The surface that the binder covers is mostly helical, with one short loop breaking up the helices. Greasy side chains sit beside acidic ones there, and a lysine and a threonine lie on a separate helix at the edge. It belongs to the target, a mobile element protein from Cyanophyceae, and the binder is a nanobody, a single antibody domain that reaches out with three loops: CDR1, CDR2 and CDR3. Everything below, structures and outcomes alike, was computed by a model, and none of it was measured in a laboratory.

Target sequence: MLKKNWKTEELIENWTLIPSELELVNQKREANKIGFVVFLKYFQLMAHFPDYPSEIPEQVIAYISNQLNISPKTYFDYNWQGRSAKAYRVEIRILFNFKIATLEDCSTISDWLIAEIIQGRAKI

Starting nanobody: QVQLVESGGGLVQAGGSLRLSCAASGSISSIAIMGWYRQAPGKQRDFLAVIKRRGSTDYADSVKGRFTISRDNAKNTAYLQMNSLKVEDTAVYYCAAYPLDVPGGWYWGQGTQVTVSS

Folding the sequences together gives this model.
């Protein structure tokens, strides 16, 4: 469960977009930007996605909103069950999983792929 | 205000090493996040590495294992150790910093040229 009170220092360290993340967020439609940032930064912090919008404290949404200079209303209107939200979670998982694979033994990922093939995913 | 000064760039042969430094100065008590980016002529700016005040790091996949970011919090200085340099690493290298006590965003250095010859 994400903590509900954040000191200014903690907001800056955990919810600030680095320039490359800001470039990625700027590619998204304005209506989706705060939702994407929530998925991205929450996943970086918690290693999973939040289940519903109210898990994110208003303080954090305000910080993200001010950082992007867009209305926090776009977050509250964002459809977490929509096509974009599903796609963003996949995109973020891929980015994060490649980082983990690079830090850990790549043979572990190769072993998983071999197991999928042996399990009969390759149809004749 | 915050000023960032990069140093350590230059000409190096492929396979060689360089160590870049970025010293932050100005009306600051500490820097929350420091990072390195690079830009080759005609290309978009590439993320390389970032380091938070407590030492947490993140790297672009393209430089993992070759580049190491570190910082000295007492000096408000970040370092980028670059090993096994390739011609493709030729670019202007920029430092970026996000201070704890100054509102309003990222500060950038002027850049330092790194040229890797074959």
């Amino acid at each position: 469960m994400l903590k509900k009170n954040w000191k200014t220092e903690e907001l800056i360290e955990n919810w600030t977009l680095i320039p490359s993340e800001l470039e990625l967020v700027n590619q998204k439609r304005e209506a989706n930007k705060i939702g994407f940032v929530v998925f991205l930064k929450y996943f970086q912090l918690m290693a999973h996605f939040p289940d519903y919008p109210s898990e994110i404290p208003e303080q954090v949404i305000a910080y993200i909103s001010n950082q992007l200079n867009i209305s926090p209303k776009t977050y509250f209107d964002y459809n977490w069950q929509g096509r974009s939200a599903k796609a963003y979670r996949v995109e973020i998982r891929i980015l994060f999983n490649f980082k983990i694979a690079t830090l850990e033994d790549c043979s572990t990922i190769s072993d998983w792929l071999i197991a999928e093939i042996i399990q009969g995913r390759a149809k004749i | 205000q915050v000023q960032l000064v990069e140093s350590g760039g230059g000409l190096v042969q492929a396979g060689g090493s360089l160590r870049l430094s970025c010293a932050a100065s100005g009306s600051i008590s500490s820097i929350a996040i420091m990072g390195w980016y690079r830009q080759a002529p005609g290309k978009q700016r590439d993320f390389l590495a970032v380091i938070k005040r407590r030492g947490s790091t993140d790297y672009a996949d393209s430089v993992k294992g070759r580049f190491t970011i570190s910082r000295d919090n007492a000096k408000n200085t970040a370092y980028l150790q670059m090993n096994s340099l390739k011609v493709e690493d030729t670019a202007v290298y920029y430092c970026a910093a996000y201070p704890l006590d100054v509102p309003g965003g990222w500060y950038w250095g002027q850049g330092t040229q790194v040229t890797v010859s074959s």

Numbering is sequential along each chain, not an antibody scheme.

In the starting design, three binder regions shared the work. From CDR3, Y98 packed on the target's I12 and T16, L100 on E9 and I12, and W106 on I18 and P19. The W106 side chain also hydrogen-bonded to the target backbone at L17. From CDR2, V50 packed on I18, the K52 side chain hydrogen-bonded to the backbone of E13, and R53 and D58 formed salt bridges with E9 and K99. In CDR1, I33 packed on T16. The framework helped too: Y37 and F47 lay against the stretch from I18 to S20, R45 paired with E23, K64 reached K99 and T102, and W108 packed on P19. This was the first working design, the one each new candidate had to beat.

## Candidate 1: Y98 and P99

Two CDR3 mutations came together: Y to H at position 98 and P to Y at position 99. The old Y98 packed on the target's I12 and T16, while P99 only grazed I12. Computed binding went down sharply, and the working design stayed as it was. The model could no longer place the binder with confidence, so the new residues' contacts can't be read. Histidine is smaller and more polar than tyrosine, which may suit I12 less well, but the pair doesn't show which mutation did the harm.

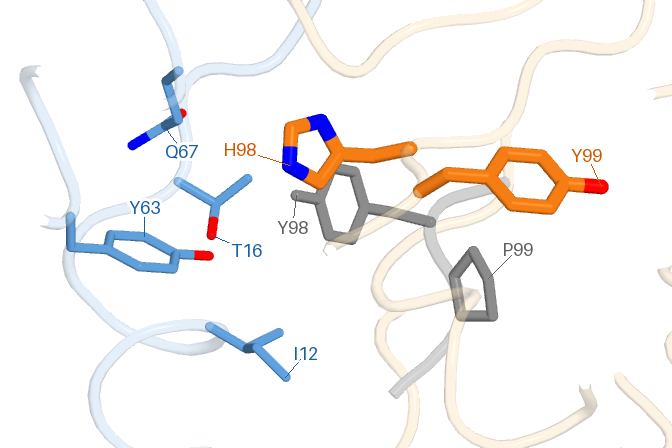
Close-up of Y98H and P99Y near target residues I12, T16, Y63 and Q67, with the old side chains in gray, the new ones in orange and the target's residues in blue. Here and below, any dashes link polar atoms that lie close in one sampled model; some don't hold up in repeat predictions, and the text doesn't count them.

## Candidate 2: W106

This candidate carried one mutation, W to F at position 106 in CDR3. The tryptophan packed on the target's I18 and P19, and its side chain hydrogen-bonded to the backbone of L17. The change was predicted to destabilize the complex by a wide margin, so it was not kept. No reliable pose remained to show what F106 touched. Phenylalanine is still aromatic, but it is smaller and its side chain cannot hydrogen-bond, which probably matters here.

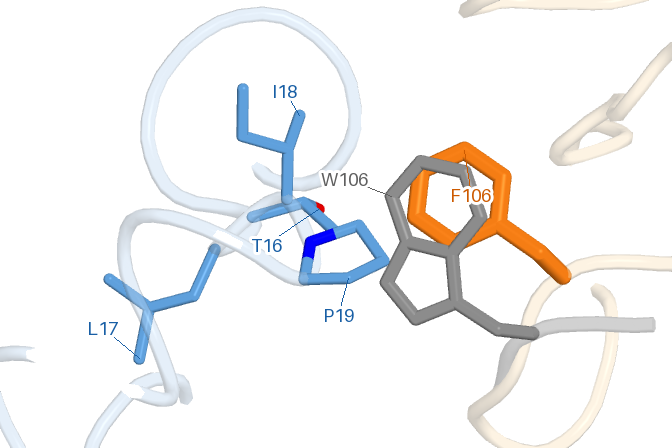
Close-up of W106F near target residues T16, L17, I18 and P19.

## Candidate 3: D58 and L100

Here D became I at position 58 in CDR2, and L became H at position 100 in CDR3. D58 held a salt bridge with the target's K99 and packed against it; L100 packed on E9 and I12. Together the mutations were expected to hurt binding, plainly but not drastically, and the working design was retained. H100 still packed on E9 and I12, whereas I58 had lost K99 and just brushed Q44. An uncharged isoleucine cannot pair with a lysine, so the loss at 58 is the likelier cause, though the two were not tested apart.

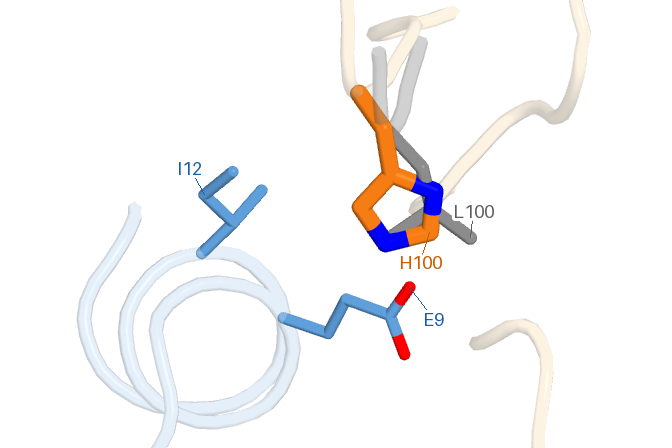
Close-up of L100H near target residues E9 and I12.

## Candidate 4: P99 and W106

Both mutations put isoleucine into CDR3: P to I at position 99 and W to I at position 106. P99 made only slight contact with the target's I12, while W106 had its packing on I18 and P19 and its hydrogen bond to the L17 backbone. Computed binding dropped by a large amount, and neither mutation was carried forward. Again the model gave no trustworthy placement. Isoleucine, like phenylalanine, is smaller than tryptophan and has no side-chain hydrogen bond to offer, so the change at 106 may account for much of the loss. The part played by 99 is unknown.

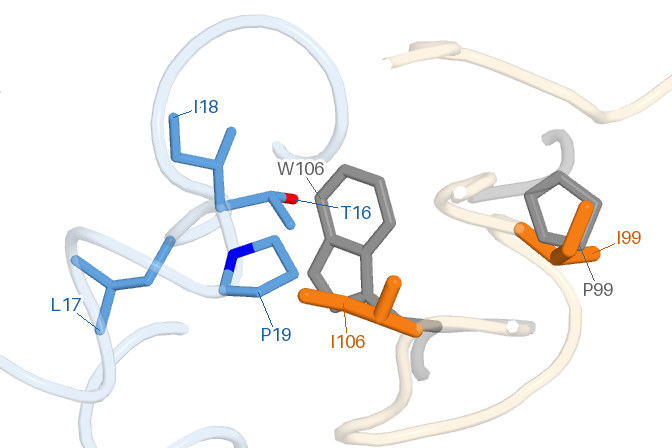
Close-up of W106I and P99I, laid onto the earlier design's pose, near target residues T16, L17, I18 and P19.

## Candidate 5: K52

A single mutation in CDR2 turned K to D at position 52. The lysine side chain hydrogen-bonded to the target backbone at E13. The swap was predicted to destabilize the complex severely, and the working design did not change. The binder's placement became too uncertain to list contacts for D52. The likely reason is charge: an aspartate here would bring a negative side chain close to the target's own acidic residues, E9 and E13.

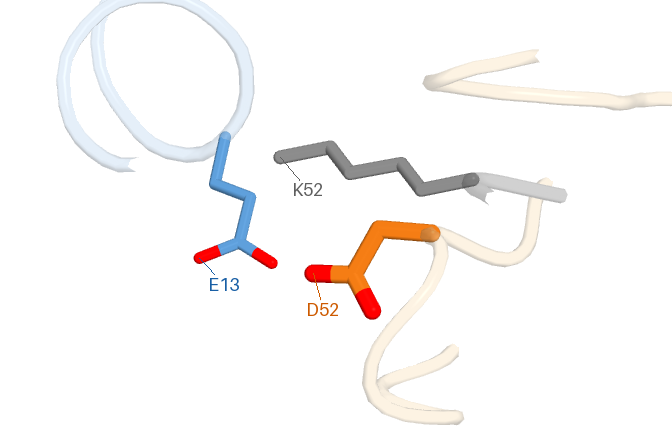
Close-up of K52D near target residue E13.

## Candidate 6: R53 and S56

Two CDR2 mutations arrived together: R to L at position 53 and S to R at position 56. R53 made a salt bridge with the target's E9, and S56 had no lasting contact. The pair was expected to help, by a clear step, and both mutations were carried forward. L53 now only skimmed E9, and R56 came lightly up to E13 and N14. Elsewhere, the binder's D61 gained packing on T102 and K64 on L103, while D58 no longer packed on K99 (its salt bridge remained) and L100 no longer packed firmly on I12. A positive charge near E13 may have helped, but these contacts don't fully explain the gain or divide it between the two mutations.

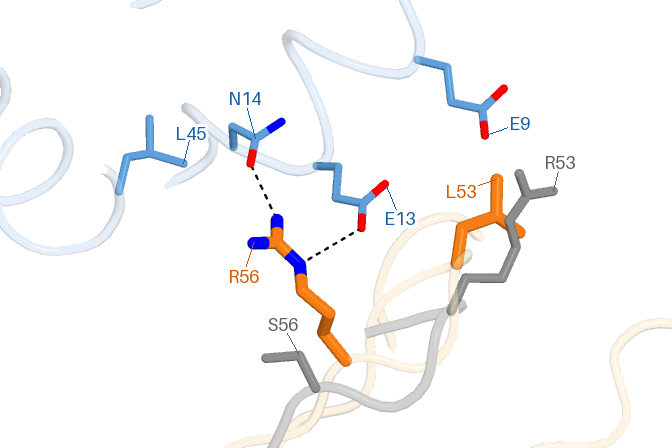
Close-up of R53L and S56R near target residues E9, E13, N14 and L45.

## Candidate 7: A32

In CDR1, A became G at position 32. The alanine made only a glancing contact with the target's I12. Computed binding was essentially unchanged, and the working design stayed in place. G32 touched I12 just as lightly. L100 regained its packing on I12, while R54 lost packing on E13. Removing one methyl group from a marginal contact would be expected to matter little.

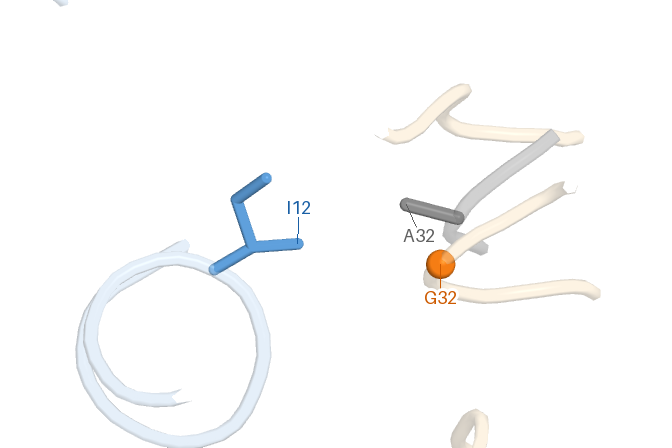
Close-up of A32G near target residue I12.

## Candidate 8: L53 and D58

This candidate combined L to G at position 53 with D to Y at position 58, both in CDR2. L53 lay loosely by the target's E9, and D58 held its salt bridge with K99. Computed binding went down by a large margin, so both mutations were dropped. The binder shifted on the target: G53 touched nothing consistently, Y58 made faint contact with F96, and the packing of D61 on T102 and K64 on L103 was gone. Tyrosine lacks the negative charge that pairs with K99, a plausible cause, though the mutation at 53 can't be excluded.

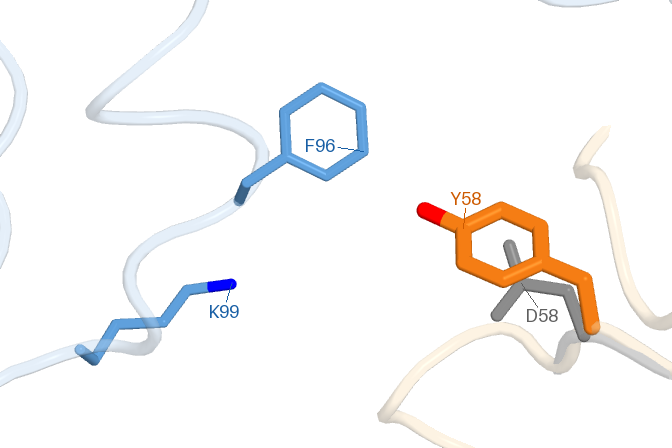
Close-up of D58Y near target residues F96 and K99.

## Candidate 9: R56

One CDR2 mutation was made, R to Y at position 56. The arginine made light contact with the target's E13 and N14. Its replacement was expected to hurt, by a plain amount, and R56 stayed in the working design. Y56 kept no lasting contact with the target. Tyrosine is large enough to reach a neighbor but carries no positive charge, which would fit a preference for arginine near E13.

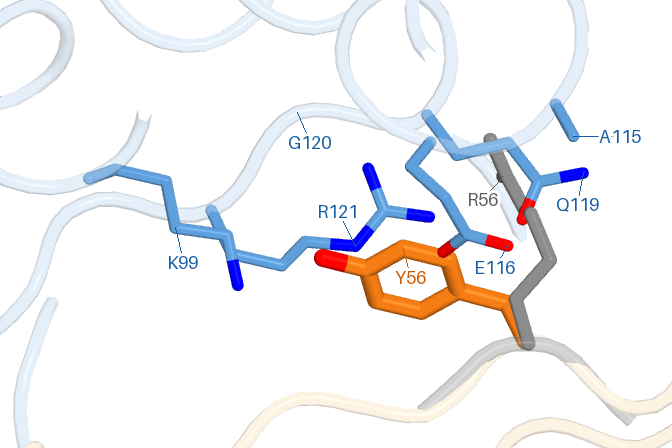
Close-up of R56Y, with the old binder laid onto the new pose, near target residues K99, A115, E116, Q119, G120 and R121.

## Candidate 10: R54

Still in CDR2, R became S at position 54. The arginine packed against the target's E13. This mutation was predicted to stabilize the complex, again by a clear step, and S54 entered the working design. The serine formed a hydrogen bond with E13. A small polar side chain seems to suit this spot, even at the cost of a positive charge.

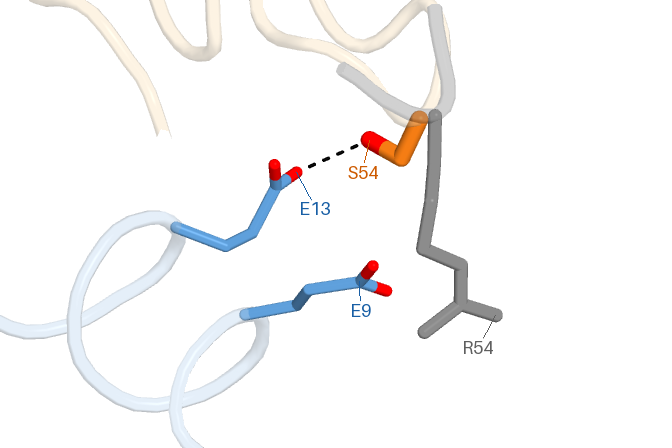
Close-up of R54S near target residues E9 and E13.

## Candidate 11: I28 and A32

Two CDR1 mutations were paired: I to V at position 28 and A to G at position 32. I28 had no lasting contact with the target, and A32 only grazed I12. Computed binding held level, and the working design was left alone. V28 remained out of contact and G32 still grazed I12, though L100 packed on I12 once more. Both changes are small and sit at or beyond the edge of the interface, which probably explains the flat result.

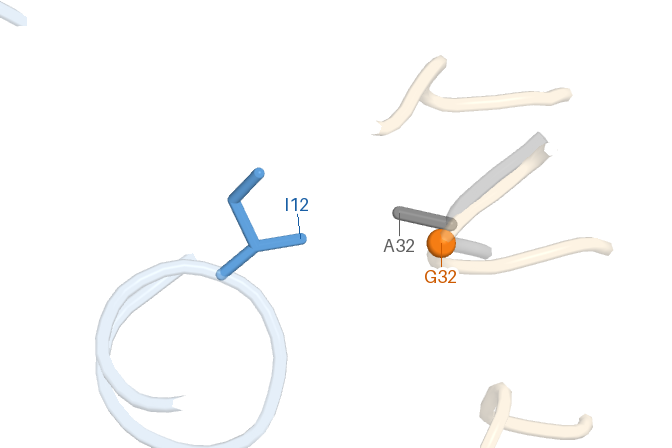
Close-up of A32G near target residue I12.

## Candidate 12: S54 and W106

Here S became W at position 54 in CDR2, and W became F at position 106 in CDR3. S54 hydrogen-bonded with the target's E13. W106 packed on L17, I18 and P19, with its side chain hydrogen-bonded to the L17 backbone. A large loss of binding was predicted, and neither mutation was kept. No dependable pose was left to inspect. W106F had already brought a large predicted loss by itself in the starting design, so it may explain this one too; the effect of the bulky W54 remains unresolved.

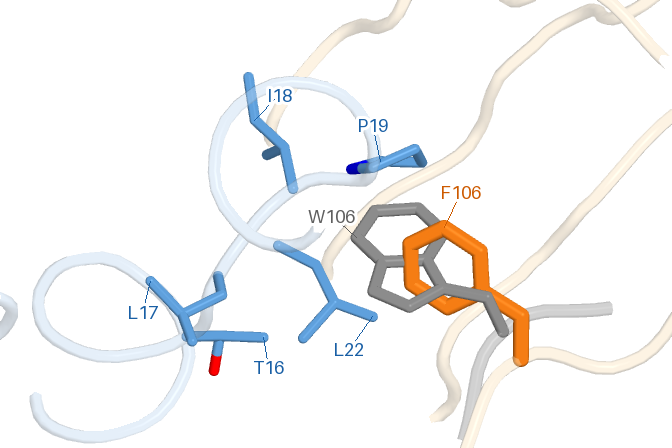
Close-up of W106F near target residues T16, L17, I18, P19 and L22.

## Candidate 13: A32 and L100

A to G at position 32 was combined with L to I at position 100. Both old residues made only light contact, A32 with the target's I12 and L100 with E9 and I12. The model expected neither help nor harm, and the working design stood. I100 packed more closely on E9 and I12, while G32 was as marginal as before. Leucine and isoleucine are similar in size and greasiness, so a near-even exchange is unsurprising.

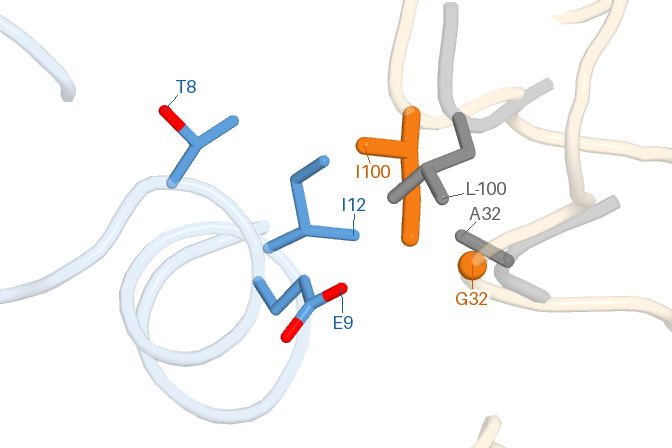
Close-up of L100I and A32G near target residues T8, E9 and I12.

## Candidate 14: L100 and G105

Two CDR3 mutations brought in isoleucine: L to I at position 100 and G to I at position 105. L100 lightly touched the target's E9 and I12; G105 touched nothing consistently. Predicted binding barely moved, and the mutations were not adopted. I100 kept only a faint contact with I12, and I105 found no partner. A greasy side chain that meets no target surface has little to contribute directly.

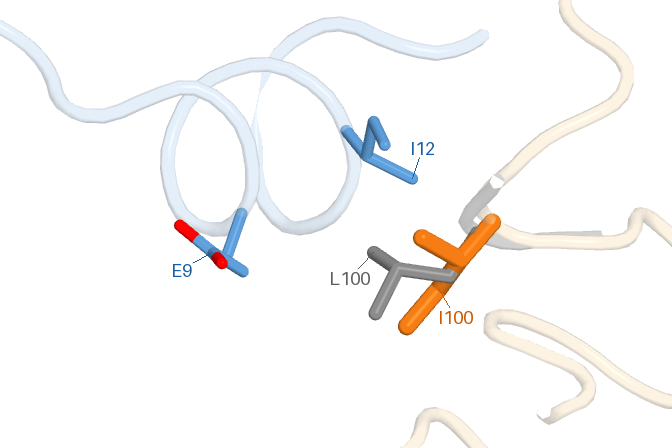
Close-up of L100I near target residues E9 and I12.

## Candidate 15: L100 and G104

L to I at position 100 now came with G to Q at position 104, also in CDR3. L100 rested lightly on the target's E9 and I12, and G104 had no lasting contact. The complex was predicted to be neither more nor less stable, so the working design continued unchanged. I100 behaved like the leucine, and Q104 reached I12 and Y63 only weakly. Such slight new contact probably adds little.

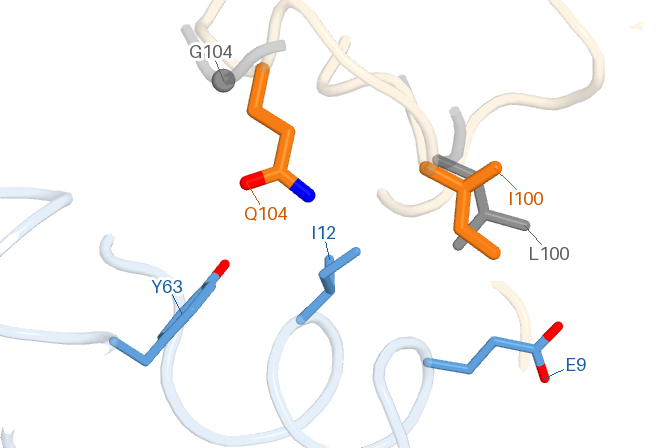
Close-up of L100I and G104Q near target residues E9, I12 and Y63.

## Candidate 16: I28 and L100

The mutations were I to V at position 28 in CDR1 and L to I at position 100 in CDR3. I28 was out of contact, and L100 lightly touched the target's E9 and I12. Computed binding stayed about where it was, and neither change was taken up. V28 still touched nothing and I100 matched the leucine, though V50 lost its packing on I18. The contacts don't show why that loss carried no visible cost.

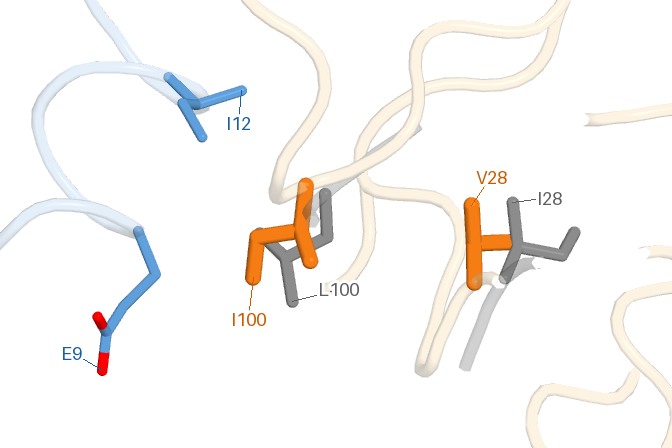
Close-up of L100I and I28V near target residues E9 and I12.

## The best design and what this target wants

The best design overall was the one formed at candidate 10, with R53L, S56R and R54S together. Its computed binding was far above the start, and the model was confident in its interface.

Final nanobody: QVQLVESGGGLVQAGGSLRLSCAASGSISSIAIMGWYRQAPGKQRDFLAVIKLSGRTDYADSVKGRFTISRDNAKNTAYLQMNSLKVEDTAVYYCAAYPLDVPGGWYWGQGTQVTVSS

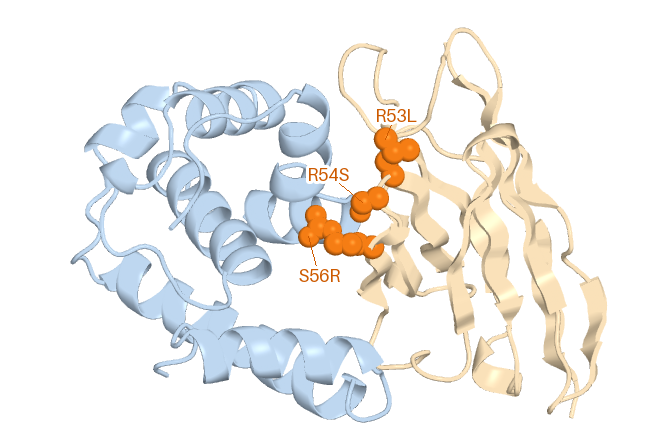
The whole final complex, with the target in pale blue, the binder in pale orange and the side chains that differ from the start as orange spheres.

The predictions favor a tryptophan at position 106, where it packs on the target's L17, I18 and P19 and hydrogen-bonds to the L17 backbone. Phenylalanine alone brought a large predicted loss, and isoleucine fared as badly alongside a second mutation. Y98, which packs on I12 and T16, also looks worth keeping, though its only replacement came with a change at 99.

Around the target's E13, the predictions favor positive or small polar side chains. K52 should not become aspartate. R56 was preferred to tyrosine, and in the final model it forms a salt bridge with E13 and a hydrogen bond to N14. Serine was preferred to arginine at 54, so more positive charge is not always better; K52 already lies near the target's K41, a like charge. At 53, the salt bridge to E9 proved dispensable in combination with S56R.

At the far edge, a negative side chain at 58 appears to suit K99. Both uncharged replacements accompanied losses, but each came with another mutation, so this lesson is tentative. Positions 28, 32 and 100 tolerated small, greasy or near-neutral swaps without a predicted gain, and filling 104 or 105 added nothing visible.

The framework contacts from Y37, R45, F47, K64 and W108, along with I33 and V50, were never mutated. Their contacts make them sensible to keep, but their individual importance remains untested.